# Designing a minibinder against a bacterial ferritin-like protein

A lone tryptophan marks the binding site on our target, a bacterial ferritin-like domain-containing protein. It sits on a helical surface where leucines, isoleucines and alanines mingle with charged side chains. The binder is a 71-residue minibinder that lays two helices against this surface.

Target sequence: MDCEAIDGIIKEAKHVAKNVDDKEVLDAALLASAQAVEHYEITRYGTLIAWAKELGYTAAVKPLEANLNEEYATDKTLTSLAEKRVNRLAAA

Starting binder: QSVREIIASLFKSKLPLSEKTVSKLEKMIEKLENDDDDDDDDDAKALSRIINGFQIGMQKLTSKFLDILEQ

The predicted pose of the binder on its target:
């Protein structure tokens, strides 16, 4: 049931949330964890879409594409936030 | 609004894996399992298991990460 990649992402996020005291560093690290979550999901939705097409089960394609597109939009927002506010502050 | 709160809001606003999407994936899994006509059944069952794991894993990952953010 649990994928090792999922467990790793969550374990690292828990470690950061528990052990990083500097707020600016914590924010940057949690943003990085959030993007790891998004890219895991982007990868899985992409694979499921490709498999649905290869297997001829096209009824699943549009719902899966809707989910994939939402993950891309979320990732784009996270990247923009990281570039403009948190990564610059954490580097200071 | 803090970065942590912004992240949590983004994750809450995402489309969840809907019941419609879950139903479509379950039907795809069913089709794989029912089309096993020969000695390659183990490969179809392995693929079915991987697809089911992806579905369950994606549902859990967002929920678990959101719990961390809101601690």
């Amino acid at each position: 049931m649990d994928c090792e990649a999922i467990d790793g992402i969550i374990k690292e996020a828990k470690h950061v949330a528990k052990n990083v005291d500097d707020k600016e560093v914590l924010d940057a690290a949690l943003l990085a964890s959030a993007q790891a979550v998004e890219h895991y999901e982007i990868t899985r939705y992409g694979t499921l879409i490709a498999w649905a097409k290869e297997l001829g089960y096209t009824a699943a394609v549009k719902p899966l594409e809707a989910n994939l597109n939402e993950e891309y939009a979320t990732d784009k927002t996270l990247t923009s936030l990281a570039e403009k506010r948190v990564n610059r502050l954490a580097a200071a | 609004q803090s970065v942590r709160e912004i992240i949590a809001s983004l994750f809450k606003s995402k489309l969840p894996l809907s019941e419609k999407t879950v139903s479509k994936l379950e039907k795809m899994i069913e089709k794989l399992e029912n089309d096993d006509d020969d000695d390659d059944d183990d490969d179809a069952k392995a693929l079915s298991r991987i697809i089911n794991g992806f579905q369950i894993g994606m549902q859990k990952l967002t929920s678990k990460f959101l719990d961390i953010l809101e601690q």

All structures and binding effects here are inferred by computation, and none has been observed experimentally. Each mutant is built on the current lead, the best design so far, and compared with it. Substitutions always refer to the binder.

## 1. Q to V at position 55

With Q to V at position 55, the mutant's predicted binding outperforms that of the starting design. Neither side chain at this helix 2 position keeps a steady contact with the target. Elsewhere, binder L15 gains packing against target N67, while binder L17 leaves target Y45. These shifts offer no clear explanation for the gain. V55 is carried forward in the current lead.

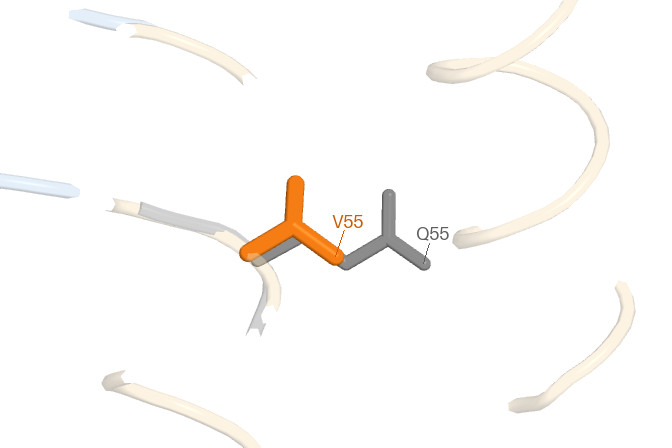
Q to V at position 55, with no target residue near enough to draw; close-ups show old side chains in gray, new ones in orange and target residues in blue. Each close-up shows one of several predicted models, with close polar atoms joined by dashes; only those that persist from model to model count as bonds in the text.

## 2. S to R at position 13, R to K at 49, I to N at 68

The binder with these three substitutions should bind far less avidly than the current lead. Positions 13 and 49 have little contact before or after. Near the end of helix 2, binder I68 rests on target I10, A13 and K14. Asparagine adds a hydrogen bond to target K14 but gives up A13, and binder L61 and F65 also lose some packing. Thinner nonpolar contact is a plausible cause, though no substitution is tested alone.

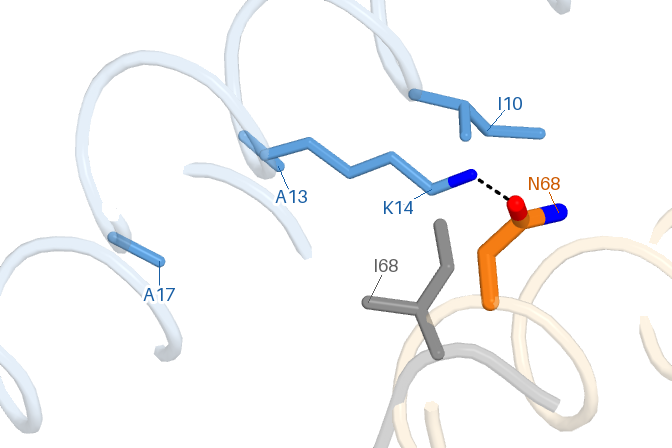
I to N at position 68, beside target I10, A13, K14 and A17.

## 3. L to Y at position 61

In terms of predicted binding, L to Y at position 61 is a step backward. The leucine, on helix 2, lies against target I10, V37, Y40 and E41. Tyrosine reaches target I6 and hydrogen-bonds to D7, but loses V37 and E41. The longer ring seems to fit this spot less well, and a new hydrogen bond does not compensate.

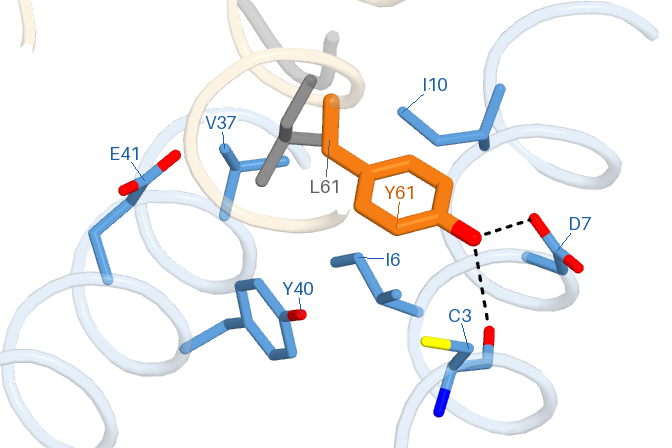
L to Y at position 61, among target I6, D7, I10, V37, Y40 and E41.

## 4. I to Y at position 51, I to Y at 68

With tyrosine at both 51 and 68, the binder is predicted to end up binding much worse. In the current lead, binder I51 meets target L48 and W51, and binder I68 meets target I10, A13 and K14. The mutant cannot be placed reliably on the target, so we have no new contacts to read. Crowding by either ring is possible.

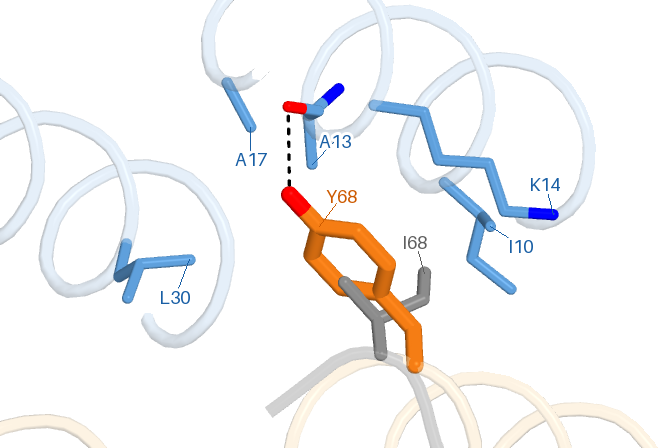
I to Y at position 68, with target I10, A13, K14, A17 and L30.

## 5. F to N at position 65

Here we assess F to N at position 65, and computed binding is far weaker than that of the current lead. Binder F65, on helix 2, covers target A13, S33, A34 and V37, small side chains that leave room for a ring. With asparagine, no dependable bound arrangement emerges. Because this substitution stands alone, we can infer that the large nonpolar side chain is an anchor.

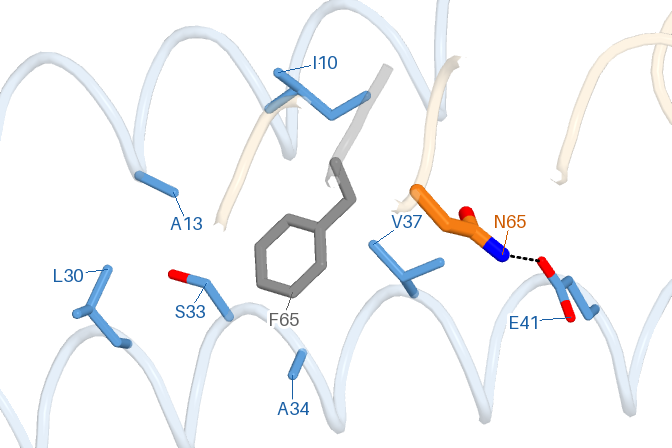
F to N at position 65, facing target A13, S33, A34 and V37.

## 6. F to W at position 11, F to K at 54, T to Y at 62

With these three substitutions, the modelled interaction suffers badly. In the current lead, binder F11 sits on target A34, V37 and E38, binder F54 lies against target R44, T47, L48 and W51, and binder T62 grazes target E41. The mutant's position on the target is uncertain. Lysine could repel target R44, and either larger ring could clash, but we cannot separate these effects.

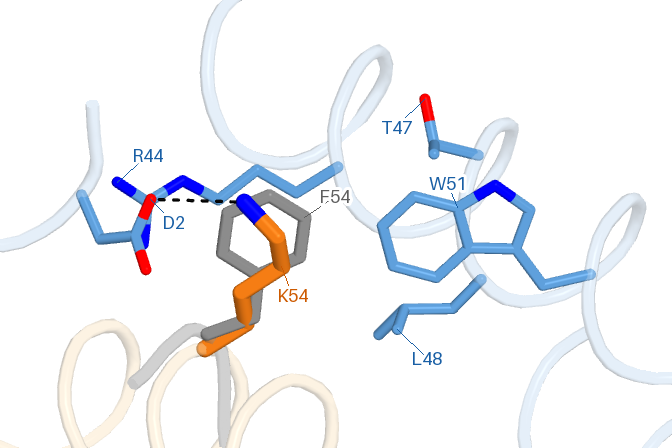
F to K at position 54, near target R44, T47, L48 and W51.

## 7. V to I at position 3, F to Q at 54, M to Q at 58

This triple mutant's predicted binding underperforms the current lead. Binder I3 touches target D27 just as valine does. On helix 2, Q54 keeps target R44 and W51 but loses T47 and L48, while Q58 keeps target R44 and Y45 and adds a hydrogen bond to the E41 backbone. Binder I51 also leaves target L48, so uncovering that leucine may contribute to the loss.

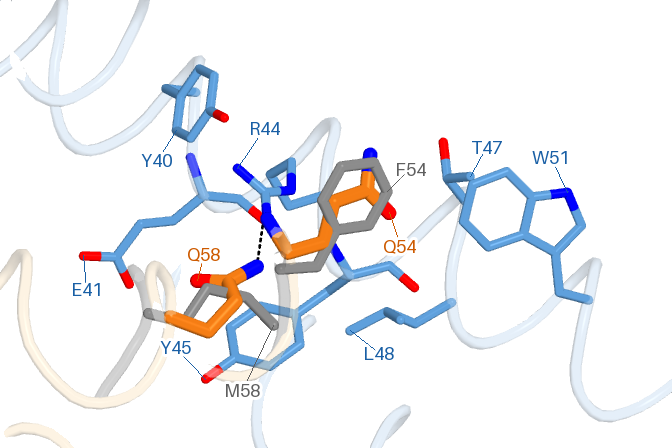
M to Q at position 58 and F to Q at 54, with target E41, R44, Y45, L48 and W51.

## 8. I to M at position 7, S to Q at 18

The binder with these two helix 1 substitutions should bind more avidly than the current lead. Flexible, nonpolar methionine keeps isoleucine's contacts with target L30 and L31. Q18 brushes target E41, Y45, N67 and E71, where serine has no steady partner.

Nearby, binder L10 gains target T74 and binder L17 gains target A66 and N67, although binder L15 loses its backbone hydrogen bond to target N67. The helix may be settling into a better fit, but neither substitution can take sole credit. Both are carried forward.

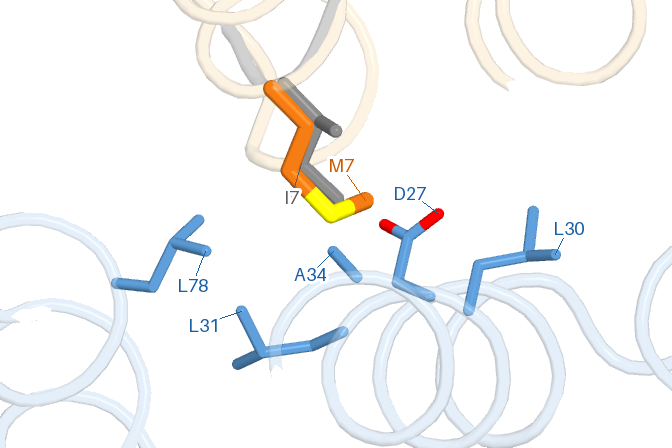
I to M at position 7, against target L30, L31, A34 and L78.

## 9. K to E at position 24

For predicted binding, K to E at position 24 is a setback. This helix 1 residue touches target P63 in both versions, and glutamate adds A60. Meanwhile, binder L25 loses target Y57 and A60, and other contacts come and go along the helix. Neither side chain forms a salt bridge with the target, so the contacts do not explain why the charge reversal costs.

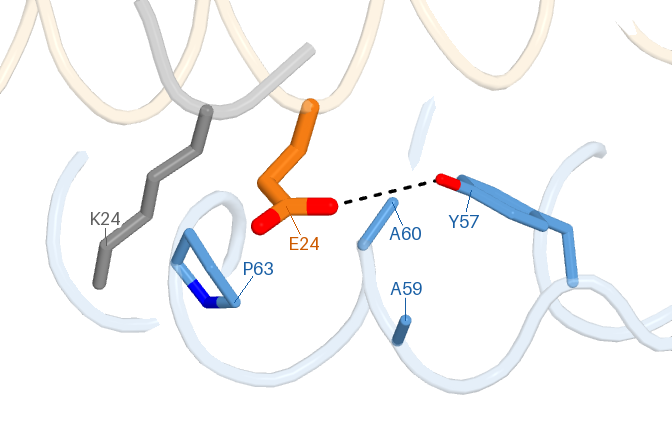
K to E at position 24, near target Y57, A59, A60 and P63.

## 10. S to I at position 48, F to G at 54, I to Y at 68

With these three helix 2 substitutions, the binder is expected to bind worse. Binder I48 still touches target Y57 but cannot make serine's hydrogen bond. G54, lacking a side chain, loses target W51 and scarcely reaches R44 and L48; glycine also tends to destabilize helices. Binder Y68 trades target A13 for L30. Any of these could contribute.

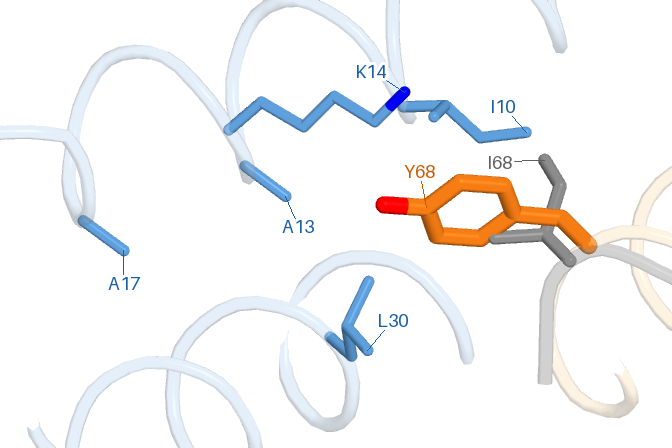
I to Y at position 68, beside target I10, A13, K14, A17 and L30.

## 11. M to S at position 28

The mutant under assessment has M to S at position 28, and its computed binding is on par with the current lead. The methionine, on helix 1, lies against target Y57, A59 and A60. Serine keeps only Y57 but hydrogen-bonds to it, and binder R4 gains a salt bridge with target D27. Bulk appears dispensable here. The current lead keeps methionine.

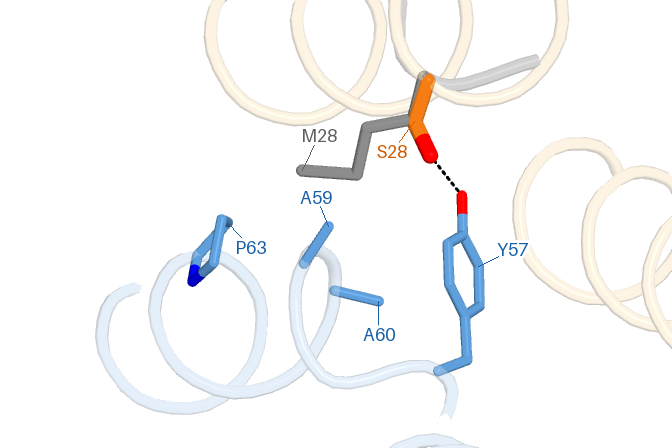
M to S at position 28, next to target Y57, A59 and A60.

## 12. F to K at position 65

With F to K at position 65, the predicted interaction suffers. Lysine forms salt bridges with target E38 and E41 and still touches V37, but leaves I10, A13, S33 and A34. Together with the asparagine mutant, this suggests that the position needs to fill a nonpolar patch, and that even complementary charge is a poor replacement.

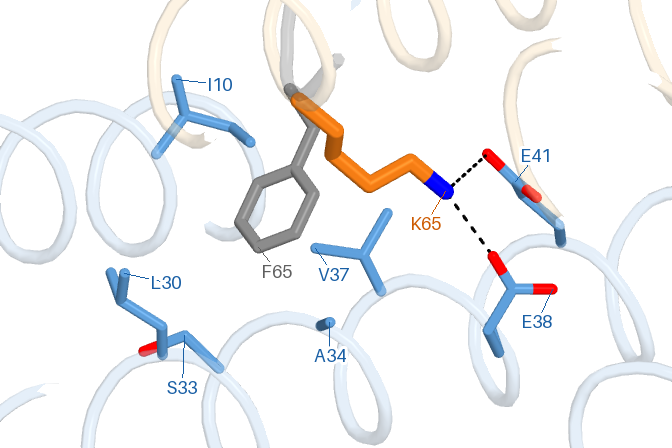
F to K at position 65, with target I10, S33, A34, V37, E38 and E41.

## 13. L to Y at position 47

With L to Y at position 47, modelled binding parallels the current lead. Both side chains reach from helix 2 to target L55. Binder I51 gains target A52, while binder S48 loses its hydrogen bond to target Y57. The ring seems to fit without adding anything, and leucine stays.

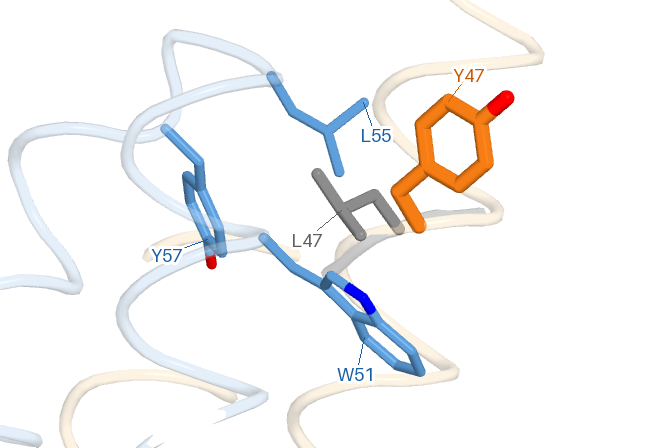
L to Y at position 47, near target W51, L55 and Y57.

## 14. M to F at position 28

The binder with M to F at position 28 should bind about as avidly as the current lead. The ring keeps target Y57 and A59 and lets go of A60. Serine, methionine and phenylalanine all fare alike, so this position facing the target's Y57 loop appears tolerant. The current lead is unchanged.

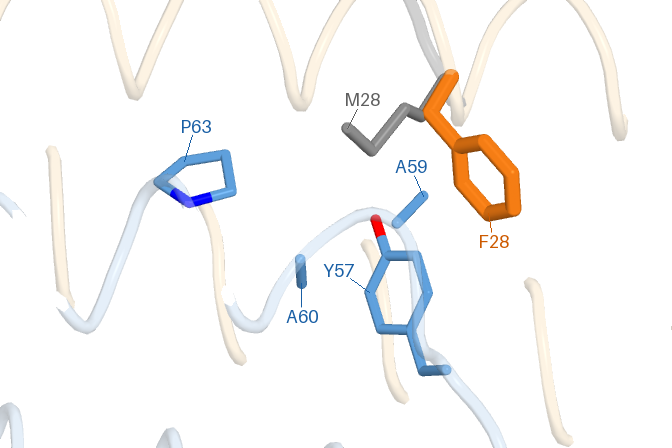
M to F at position 28, beside target Y57, A59 and A60.

## 15. F to E at position 54, S to A at 63, K to E at 64

In predicted binding, this combination is neither a gain nor a loss. Binder E54 forms a salt bridge with target R44 and keeps L48, while binder L47 picks up target W51, which position 54 no longer touches. Position 63 has no steady contact either way, and E64 loosens the contact with target I10. The salt bridge may offset the lost ring. None of these substitutions is kept from this mutant.

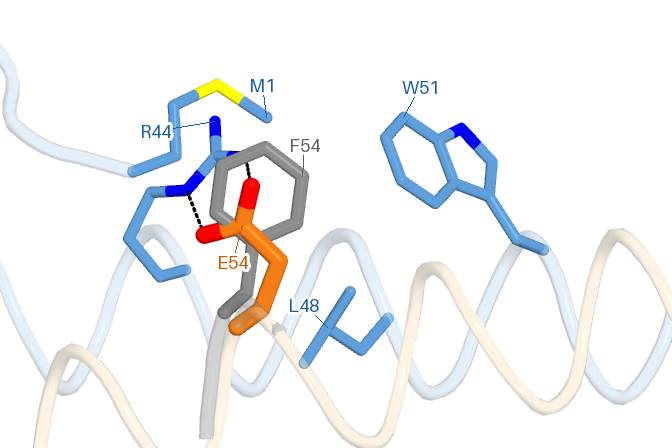
F to E at position 54, with target R44, L48 and W51.

## 16. G to M at position 53, L to W at 61

As for this pair, the binder is computed to bind worse. Binder M53 makes fuller contact with target M1 than glycine does. Binder W61 keeps target I6, I10 and Y40 and reaches C3, but loses V37, as does binder F11. Although two substitutions are involved, the echo of tyrosine at 61 suggests that large rings fit poorly there.

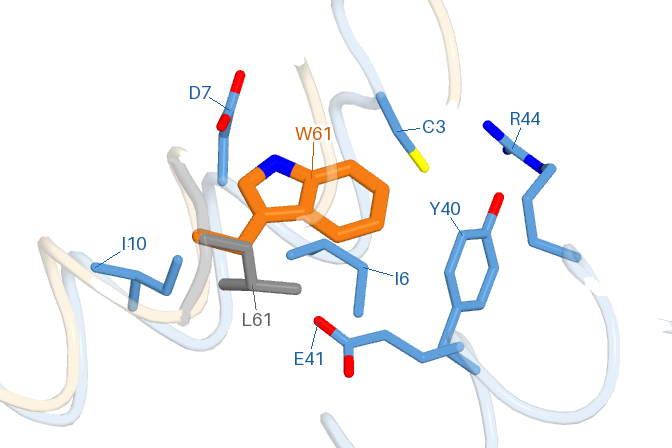
L to W at position 61, among target C3, I6, I10 and Y40.

## 17. V to N at position 3, F to E at 54

We assess these two substitutions together, and predicted binding is level with the current lead. Binder N3 keeps valine's contact with target D27. Binder E54 again pairs with target R44 and touches L48, giving up W51. With different companions, glutamate once more appears to be a workable replacement for the ring. The current lead stands.

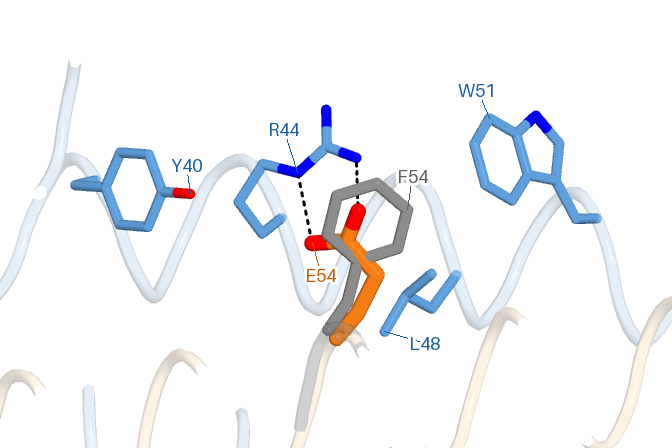
F to E at position 54, near target Y40, R44, L48 and W51.

## 18. I to F at position 6, I to V at 68

With this pair, the modelled interaction is essentially unaffected. On helix 1, binder F6 keeps target L81 and adds T77. Binder V68 retains target A13 and K14 but no longer reaches I10. Both substitutions preserve nonpolar character, and either both are tolerated or their effects cancel. Neither is carried forward.

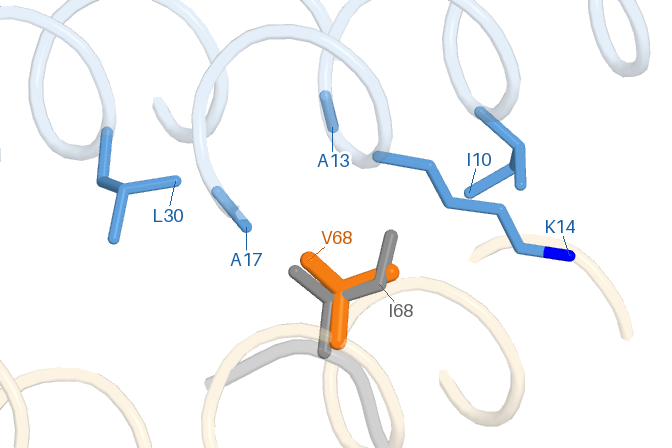
I to V at position 68, beside target I10, A13 and K14.

## 19. A to I at position 44, K to L at 45, F to E at 54

This triple mutant's predicted binding outperforms the current lead. Binder I44 reaches target Y57, with which alanine has no steady contact, and binder L47 gains target W51 and Y57. Position 45 stays clear of the target, and E54 makes its familiar salt bridge with target R44.

Earlier mutants containing E54 only match the current lead, so the extra nonpolar contact around target Y57 is a plausible source of the gain, though it is not isolated. All three substitutions are kept.

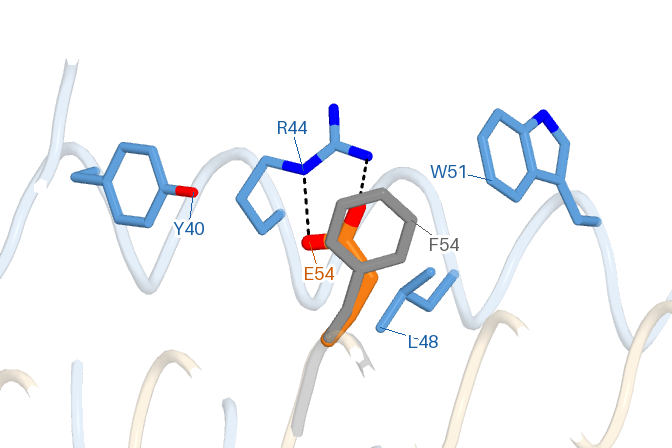
F to E at position 54, facing target Y40, R44, L48 and W51.

## What this target wants from a binder

The best design overall is mutant 19, predicted to bind far better than the starting design and with a confidently modelled interface. It carries M7, Q18, I44, L45, E54 and V55.

Final binder: QSVREIMASLFKSKLPLQEKTVSKLEKMIEKLENDDDDDDDDDILALSRIINGEVIGMQKLTSKFLDILEQ

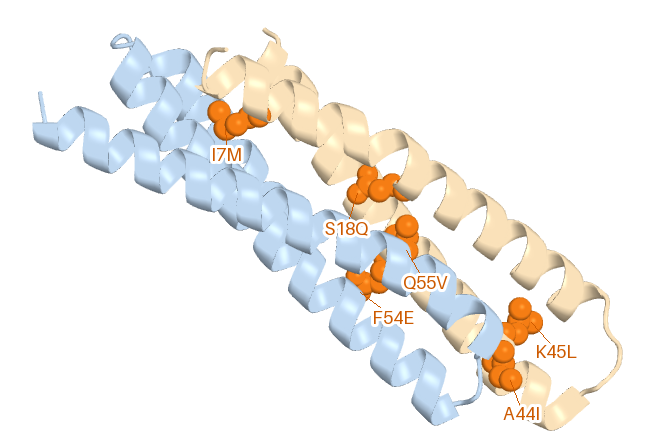
The final complex, with the target in pale blue, the binder in pale orange and side chains that differ from the start as orange spheres.

The predictions favor a nonpolar anchor on helix 2: phenylalanine at binder position 65 over target A13, S33, A34 and V37, and leucine at 61 against target I10, V37 and Y40. A compact aliphatic residue appears to suit 68, although that evidence comes from combined substitutions.

Further along the site, the favored design surrounds target Y57 with binder I44, L47, S48 and I51, and keeps binder M58 against target R44 and Y45. At binder position 54, phenylalanine or glutamate serves, each reaching target R44 and L48. On helix 1, binder M7, L10 and F11 supply nonpolar contact, and binder K14 pairs with target E38, E41 and E71, though none is tested alone. Binder positions 28 and 47 tolerate the alternatives tried.

The predictions argue against asparagine or lysine at 65, large rings at 61 and glutamate at 24. Less certainly, they disfavor lysine, glutamine or glycine at 54 and asparagine or tyrosine at 68. At positions 61 and 65, they favor a well-fitted nonpolar side chain over an added hydrogen bond or salt bridge.